# A minibinder against chitooligosaccharide deacetylase

The starting design is a 69-residue, two-helix minibinder that lies against a mostly helical surface of chitooligosaccharide deacetylase from Hyphomicrobiales. All structures and binding effects here are computed rather than measured, and may be mistaken.

Target sequence (possibly one domain of the protein): MSAPETAAPQPAAPRPAPPPPLSRRHRLFAAGFRAIAASRADLWLGPVARGRGLILTFHHVRPDRPDSYDPNGLLAITPDFLDRTLALVRRRGFEIIGLDALPARLAAGGRPFVVLTFDDGYRDNAEHAAPILRRHGAPWTLFVTSDFASGQGRLWWLELEEAIRRLDRVRVPEAGLDLPARQAREKSAAFDRVYRQLRSGPEARLLAVIADLCVEAGLAPGCMAGGLCLSWSELRSLGRDPLVTFGAHTISHPMLAKHDAAVARREIAEGRARIAAELGRPVPHLSYPVGDPTSAGPRDFALARELGFATAVTTRPGHLFAAHADHLHALPRVSVNGHHQTEAALSALLSGVPFLAWNRGRRLNVA

Starting binder: MSEELRNEMRDRMLAALAEYTREMDAMLARNAADPSVTPGDELDQKIDLFYKLVESLLEIGEEAERRAQ

Here is the predicted structure of the unmutated complex.
Amino acid sequence: MSAPETAAPQPAAPRPAPPPPLSRRHRLFAAGFRAIAASRADLWLGPVARGRGLILTFHHVRPDRPDSYDPNGLLAITPDFLDRTLALVRRRGFEIIGLDALPARLAAGGRPFVVLTFDDGYRDNAEHAAPILRRHGAPWTLFVTSDFASGQGRLWWLELEEAIRRLDRVRVPEAGLDLPARQAREKSAAFDRVYRQLRSGPEARLLAVIADLCVEAGLAPGCMAGGLCLSWSELRSLGRDPLVTFGAHTISHPMLAKHDAAVARREIAEGRARIAAELGRPVPHLSYPVGDPTSAGPRDFALARELGFATAVTTRPGHLFAAHADHLHALPRVSVNGHHQTEAALSALLSGVPFLAWNRGRRLNVA
Amino acid sequence: MSEELRNEMRDRMLAALAEYTREMDAMLARNAADPSVTPGDELDQKIDLFYKLVESLLEIGEEAERRAQ
């Protein structure tokens, strides 16, 4: 929750630490969203910046849990904010459509569209998002990682978060890191340092280092999926709702670009096959895990096309334009960031204006 | 607001964005060629360029409001 409003000086004895600020990156985002609103850049630039539509990316939908150490907070929005997002999308003239309809709507033009997508298969999507989406009559796609649905696999970003929450000191000798982690600000800094270092190397090393930190912290690596992610039985129940489409999110959630083609092909093809078998329906859509340029690239886009997916989505930011019809296996998305749950931020994203700066003039963002 | 004013404000904001893009690309290219630049140095440079863009957009928006009265 927000810091206390009192201005009174604190005594010399130990005092509670203030909540850590958002990272510098997220403060920059907040400044950008405010500048767009204050300058009305969405009004002036909208005709140039807005595409034919966009795909929104969500992860967790759950009640707010204020925490001064919240490194993965960008991945979670509140149910109230999801409800307001759907209302705002419609108020701005967008039609909410299912991912199945996207290729045709992209080709045809006309009324701008929004597609709603959720990654990783979190249980809170059924508990909190589904009732809201049903109330709005909004079609949505849930991208399932088949290991997570089996109660297996590594939610390594959450494992790293919890390990650091429990530790007073974070040591990663392989990376030359030995970091204090007693206070929330130190924990946030440690998370950021370790995350960035591990993301720069092989995924096997990332998983091993995080597993070691888990063990040091008293956690079993791989223990989170059963509690956080929908089981196959729960997914079948959710799938009785005609608004729900299931997509593939691989078997084990690898950063595909860090693995050879045989591994990537197996992860994509067999992940889809497992979901189709368990849920009794075709799975024509793919979401690449993590989905940024270091995690998914042209080799993976070609694999998705070769394997016959109708669409495949990344996390590269941007709206969709007519030319994306030639890039259906590299569709960018617009992440709904939990650190920026405001109408101003969402309005800016719907305008397309932030992507003029973020993509440095690249309209399609498919590379 | 007149069509002319609207187009002028749009063009000025696009110019600010283009300048930001040029400066960012140039900075990244220089840093790639200079091993003495730390990740922290580069972040500071990014922040400076970003706030220059923010100031430009706010100035343009404020002028647009004034001229629309």

The binder's first helix runs from the target's Trp44 and Leu45 past Leu356 and Ala357 to Arg360. Its second helix follows the target from Arg24 and Leu28 across the small residues Ala31, Gly32, Ala35 and Ala38. Each mutant is made from, and compared with, the best design so far, initially the starting design.

1. What happens with tyrosine in place of Leu14 and alanine in place of Leu57? Leu14 rests against the target's Leu45, while Leu57 only grazes its Ser39. Prediction: The mutant is computed to be strongly unfavorable, has no reliable placement on the target, and is dropped. Tyrosine may be too bulky here, or alanine may leave a gap within the binder.

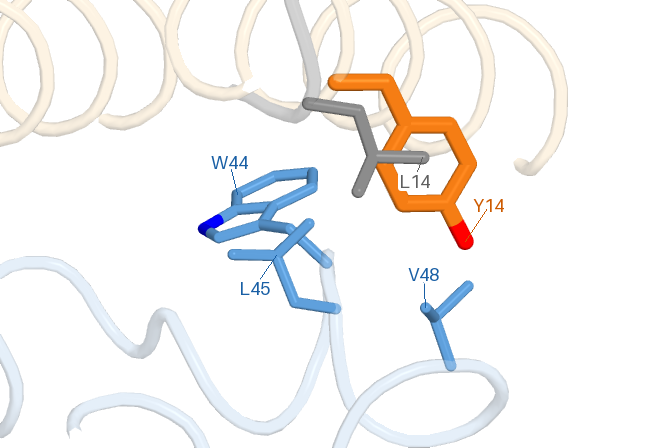
Tyrosine in place of Leu14 near the target's Trp44, Leu45 and Val48, with the old side chain gray, the new one orange and target residues blue. Only one of the repeated predictions is pictured each time, with dashes for its possible hydrogen bonds; the discussion ignores those that don't recur across predictions.

2. How does the binder fare with methionine in place of Leu14 and aspartate in place of Ala64? These positions touch the target's Leu45 and Trp44, respectively. Prediction: A much weaker binder is expected, with no dependable binding arrangement, so neither mutation is kept. Aspartate brings charge to a nonpolar contact, and flexible methionine may fit less well than leucine.

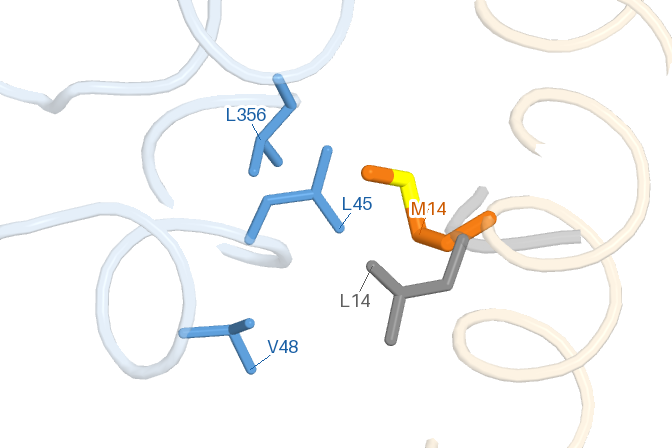
Methionine in place of Leu14, overlaid on the earlier pose near the target's Leu45, Val48 and Leu356.

3. What follows from asparagine in place of Met1 and leucine in place of Asp44? Met1 lies against the target's Trp44, and the binder's Asp44 forms a salt bridge with the target's Arg24. Prediction: The pair is predicted to be highly deleterious and is discarded. The binder's position becomes uncertain, plausibly because leucine cannot pair with a charge and asparagine covers an aromatic ring poorly.

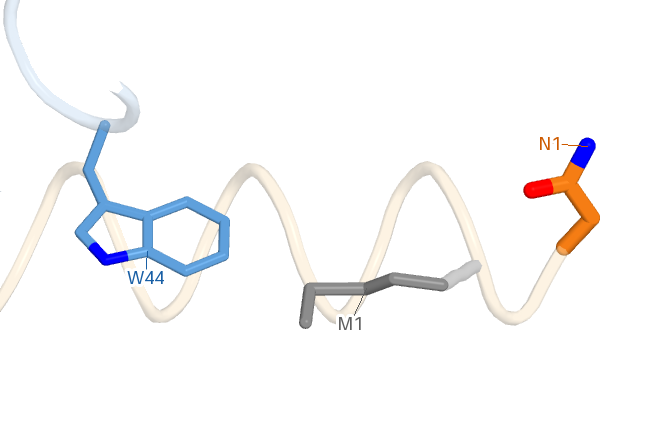
Asparagine in place of Met1, overlaid on the earlier pose beside the target's Trp44.

4. What is the effect of phenylalanine in place of Leu43 and leucine in place of Val54? The binder's Leu43 meets the target's Arg24, and Val54 meets its Ala35. Prediction: The mutant is computed to be strongly favorable and becomes the best design so far. Phe43 reaches both Arg24 and Arg25, while Leu54 spreads over Ala31, Gly32 and Ala35. An aromatic ring suits arginine side chains, and leucine may fill the space above these small residues, though either mutation could account for the gain. It comes despite the loss of a hydrogen bond from the binder's Arg10 to the target's Trp44 backbone.

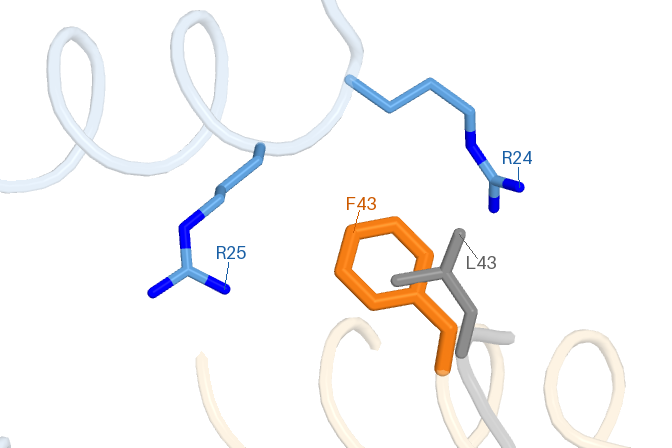
Phenylalanine in place of Leu43 beside the target's Arg24 and Arg25.

5. What about glutamine in place of Arg10 and phenylalanine in place of Leu57? Arg10 now lies along the target's Trp44 and Val48, and Leu57 brushes its Ser39. Prediction: This is expected to be a far weaker binder and is set aside. Gln10 keeps touching Trp44 and hydrogen-bonds to its backbone but loses Val48, while Phe57 reaches Ala41 and Leu45. The contacts alone do not explain so large a decline.

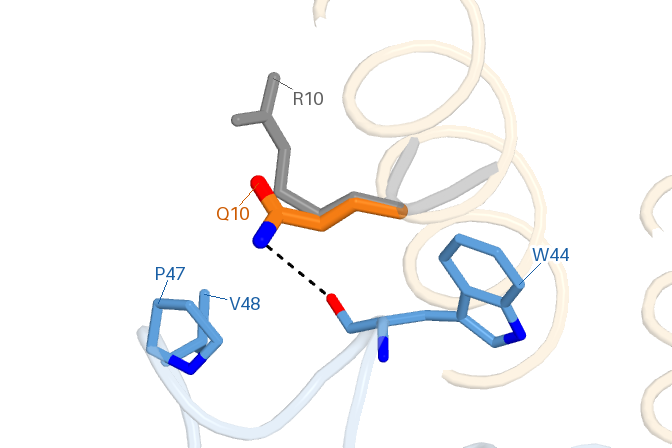
Glutamine in place of Arg10 near the target's Trp44, Pro47 and Val48, with the old binder overlaid on the new pose.

6. How do isoleucine in place of Leu54 and valine in place of Leu58 compare? Leu54 covers the target's Ala31, Gly32 and Ala35, and Leu58 covers Ala35 and Ala38. Prediction: The change is predicted to be deleterious, so both leucines stay. Ile54 loses Gly32 and Val58 loses Ala38, although the binder's Met13 picks up Ser39. Side chains that branch close to the backbone probably cover this shallow surface less well.

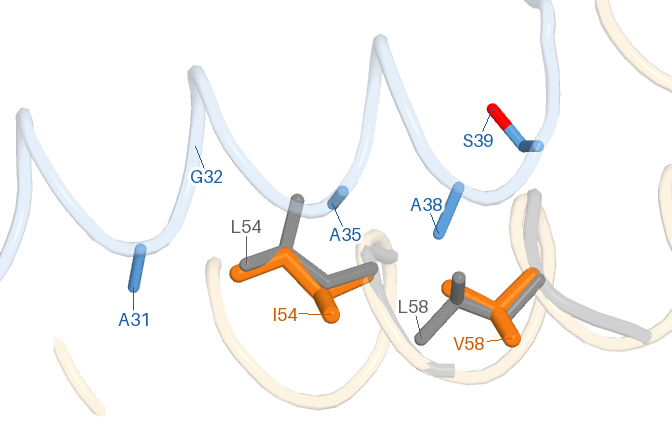
Isoleucine in place of Leu54 and valine in place of Leu58 opposite the target's Ala31, Gly32, Ala35, Ala38 and Ser39.

7. What results from lysine in place of Arg6 and glutamate in place of Asp25? Arg6 now only skims the target's Trp44, and Asp25 forms a salt bridge with its Arg360. Prediction: The mutant is computed to be unfavorable and is not kept. Lys6 settles against Trp44, Glu25 retains the salt bridge, and the binder's Arg10 regains its hydrogen bond to the Trp44 backbone. These contacts leave the decline unexplained.

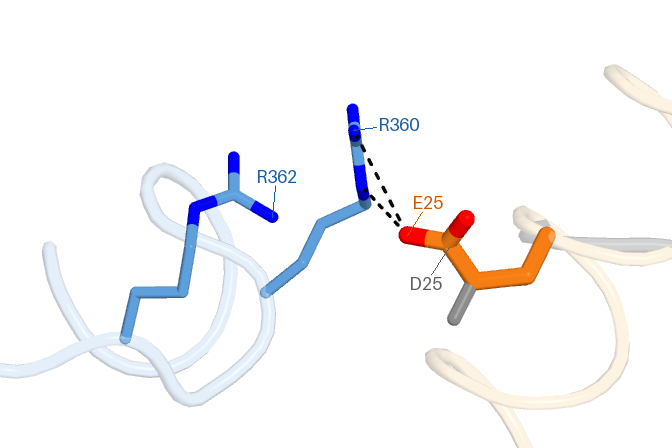
Glutamate in place of Asp25 near the target's Arg360 and Arg362, with the old binder overlaid on the new pose.

8. What happens with valine in place of Leu53 and phenylalanine in place of Leu58? Leu53 has only a glancing contact with the target's Ala357, while Leu58 sits on its Ala35 and Ala38. Prediction: The mutant is expected to be a much weaker binder, lacks a trustworthy placement, and is dropped. The ring may crowd the target helix, or valine may destabilize the binder's own helix.

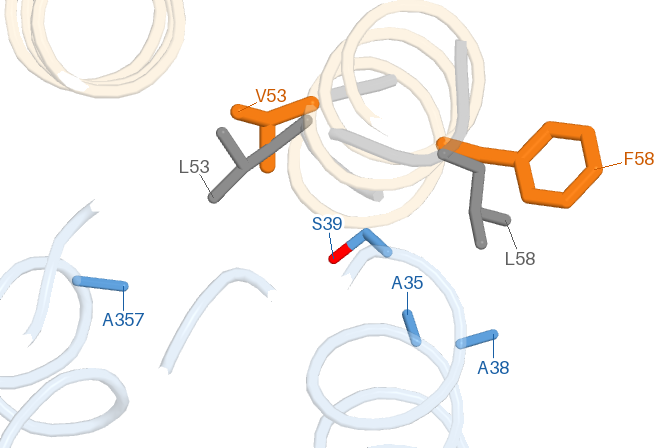
Valine in place of Leu53 and phenylalanine in place of Leu58, overlaid on the earlier pose near the target's Ala35, Ala38, Ser39 and Ala357.

9. How does the design respond to methionine in place of Tyr20 and tyrosine in place of Phe50? Tyr20 touches the target's Ala357, and Phe50 lies over its Leu28 and Gly32. Prediction: The pair is predicted to be severely deleterious and is discarded, with no clear binding arrangement. Burying a new hydroxyl at position 50 could be costly, as could losing the ring at position 20.

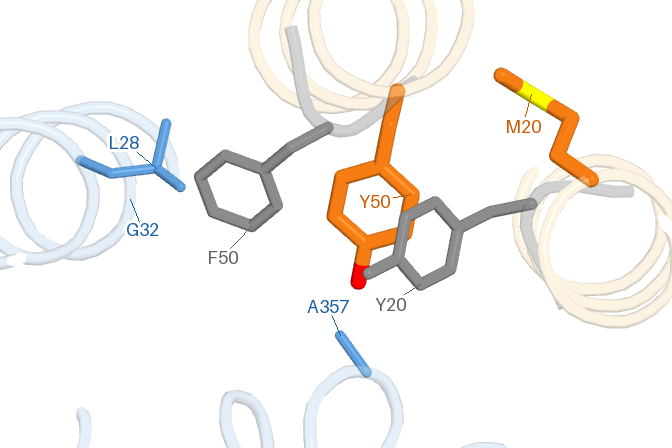
Methionine in place of Tyr20 and tyrosine in place of Phe50, overlaid on the earlier pose near the target's Leu28, Gly32 and Ala357.

10. What comes of isoleucine in place of Arg6 and glutamate in place of Arg10? Arg6 grazes the target's Trp44, and Arg10 contacts its Trp44 and Val48. Prediction: The mutant is computed to be very unfavorable, cannot be placed reliably, and is not kept. As in mutant 5, arginine's long reach at position 10 may be missed, though neither mutant changes that position alone.

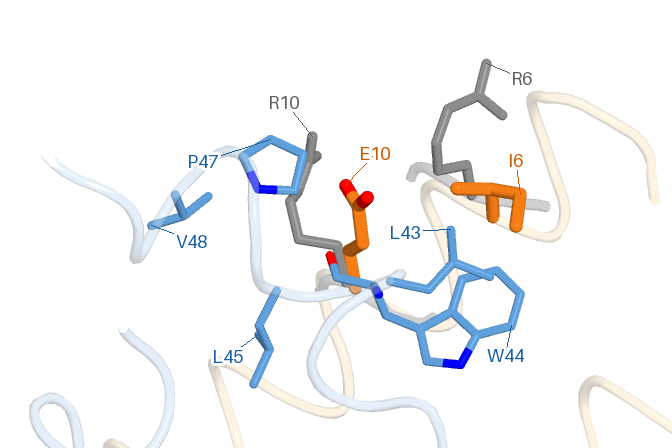
Isoleucine in place of Arg6 and glutamate in place of Arg10, overlaid on the earlier pose near the target's Leu43, Trp44, Leu45, Pro47 and Val48.

11. What about tryptophan in place of Met1 and threonine in place of Met13? Both methionines touch the target's Trp44, and Met13 also reaches its Ala41 and Leu45. Prediction: A far weaker binder is expected, so both methionines remain. No convincing complex emerges, perhaps because short, polar threonine cannot fill the space of Met13, although the bulky tryptophan may contribute.

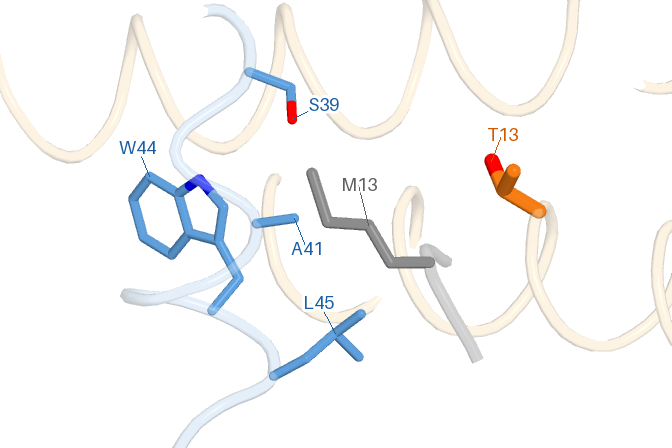
Threonine in place of Met13, overlaid on the earlier pose near the target's Ser39, Ala41, Trp44 and Leu45.

12. What is the effect of alanine in place of Lys46 and serine in place of Ile47? Lys46 has no consistent contact with the target, while Ile47 leans on the target's Leu28. Prediction: The mutant is predicted to be beneficial and becomes the best design so far. Ala46 also stays clear of the target, and Ser47 only brushes Leu28, so the contacts do not explain the gain. Removing a positive charge near the target's arginines might help, as might reduced crowding.

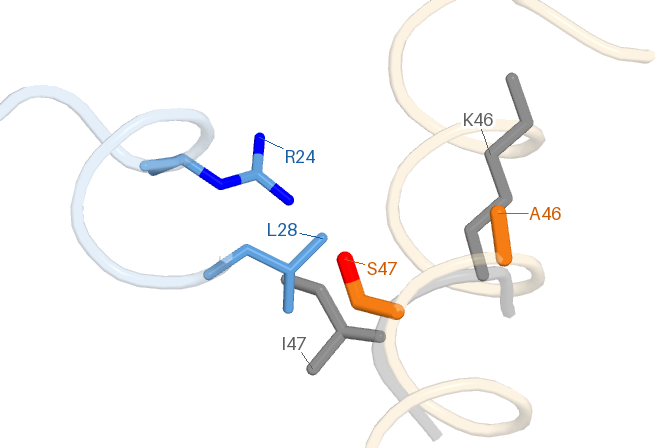
Alanine in place of Lys46 and serine in place of Ile47 near the target's Arg24 and Leu28.

13. What follows from asparagine in place of Asp25 and glycine in place of Ala64? Asp25 pairs with the target's Arg360, and Ala64 touches its Trp44. Prediction: The change is computed to be strongly unfavorable and is dropped, with the binder's position left in doubt. Asparagine removes the salt bridge's negative charge, while glycine gives up a methyl contact and may loosen the helix.

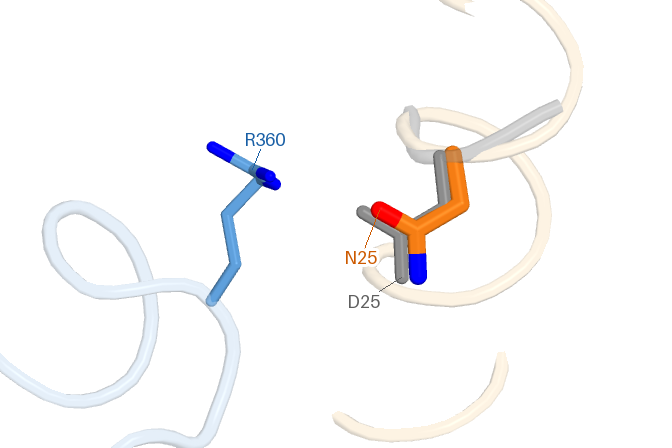
Asparagine in place of Asp25, overlaid on the earlier pose beside the target's Arg360.

14. How does the binder fare with alanine in place of Thr21 and asparagine in place of Asp25? Thr21 rests on the target's Arg360, with which Asp25 forms its salt bridge. Prediction: This is expected to be a weaker binder and is set aside. Ala21 still touches Arg360, Asn25 hydrogen-bonds to it, and the binder's Arg6 gains contact with the target's Trp44. A neutral hydrogen bond may be a poor substitute for the charge pair. The milder decline than in mutant 13 suggests that Gly64 added to the loss there.

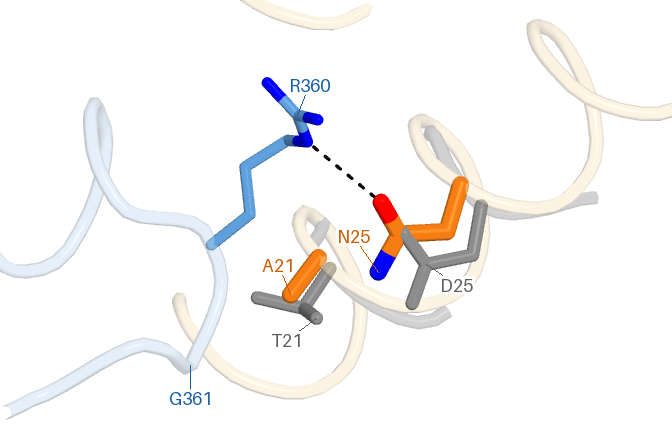
Alanine in place of Thr21 and asparagine in place of Asp25 near the target's Arg360 and Gly361.

The best design overall is mutant 12, which carries Phe43, Ala46, Ser47 and Leu54. It has a confidently modelled interface and is expected to be a much stronger binder than the starting design.

Final binder: MSEELRNEMRDRMLAALAEYTREMDAMLARNAADPSVTPGDEFDQASDLFYKLLESLLEIGEEAERRAQ

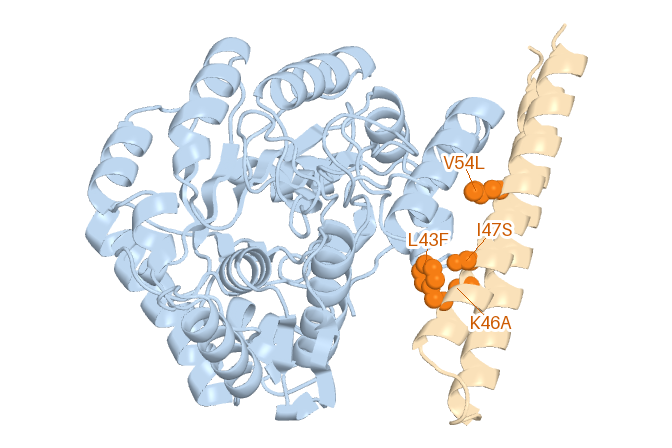
The final complex, with the target pale blue, the binder pale orange and side chains that differ from the start as orange spheres.

Since every mutant changes two positions, lessons about single residues are inferences. The predictions favor a largely nonpolar binder face, with Met1, Met9, Met13, Ala64 and the long side chain of Arg10 around the target's Trp44, and Leu14 and Leu17 on its Leu45. Along the target helix from Leu28 to Ala38, they favor aromatic Phe50 and Tyr51 followed by leucines at 54 and 58, while 46 and 47 can be small. At the ends, they favor Phe43 against the target's Arg24 and Arg25, and aspartates at binder positions 44 and 25 pairing with its Arg24 and Arg360. They argue against neutralizing those aspartates, replacing Arg10 or Leu14, shortening Met13, or departing from leucine over the target's alanine-rich patch.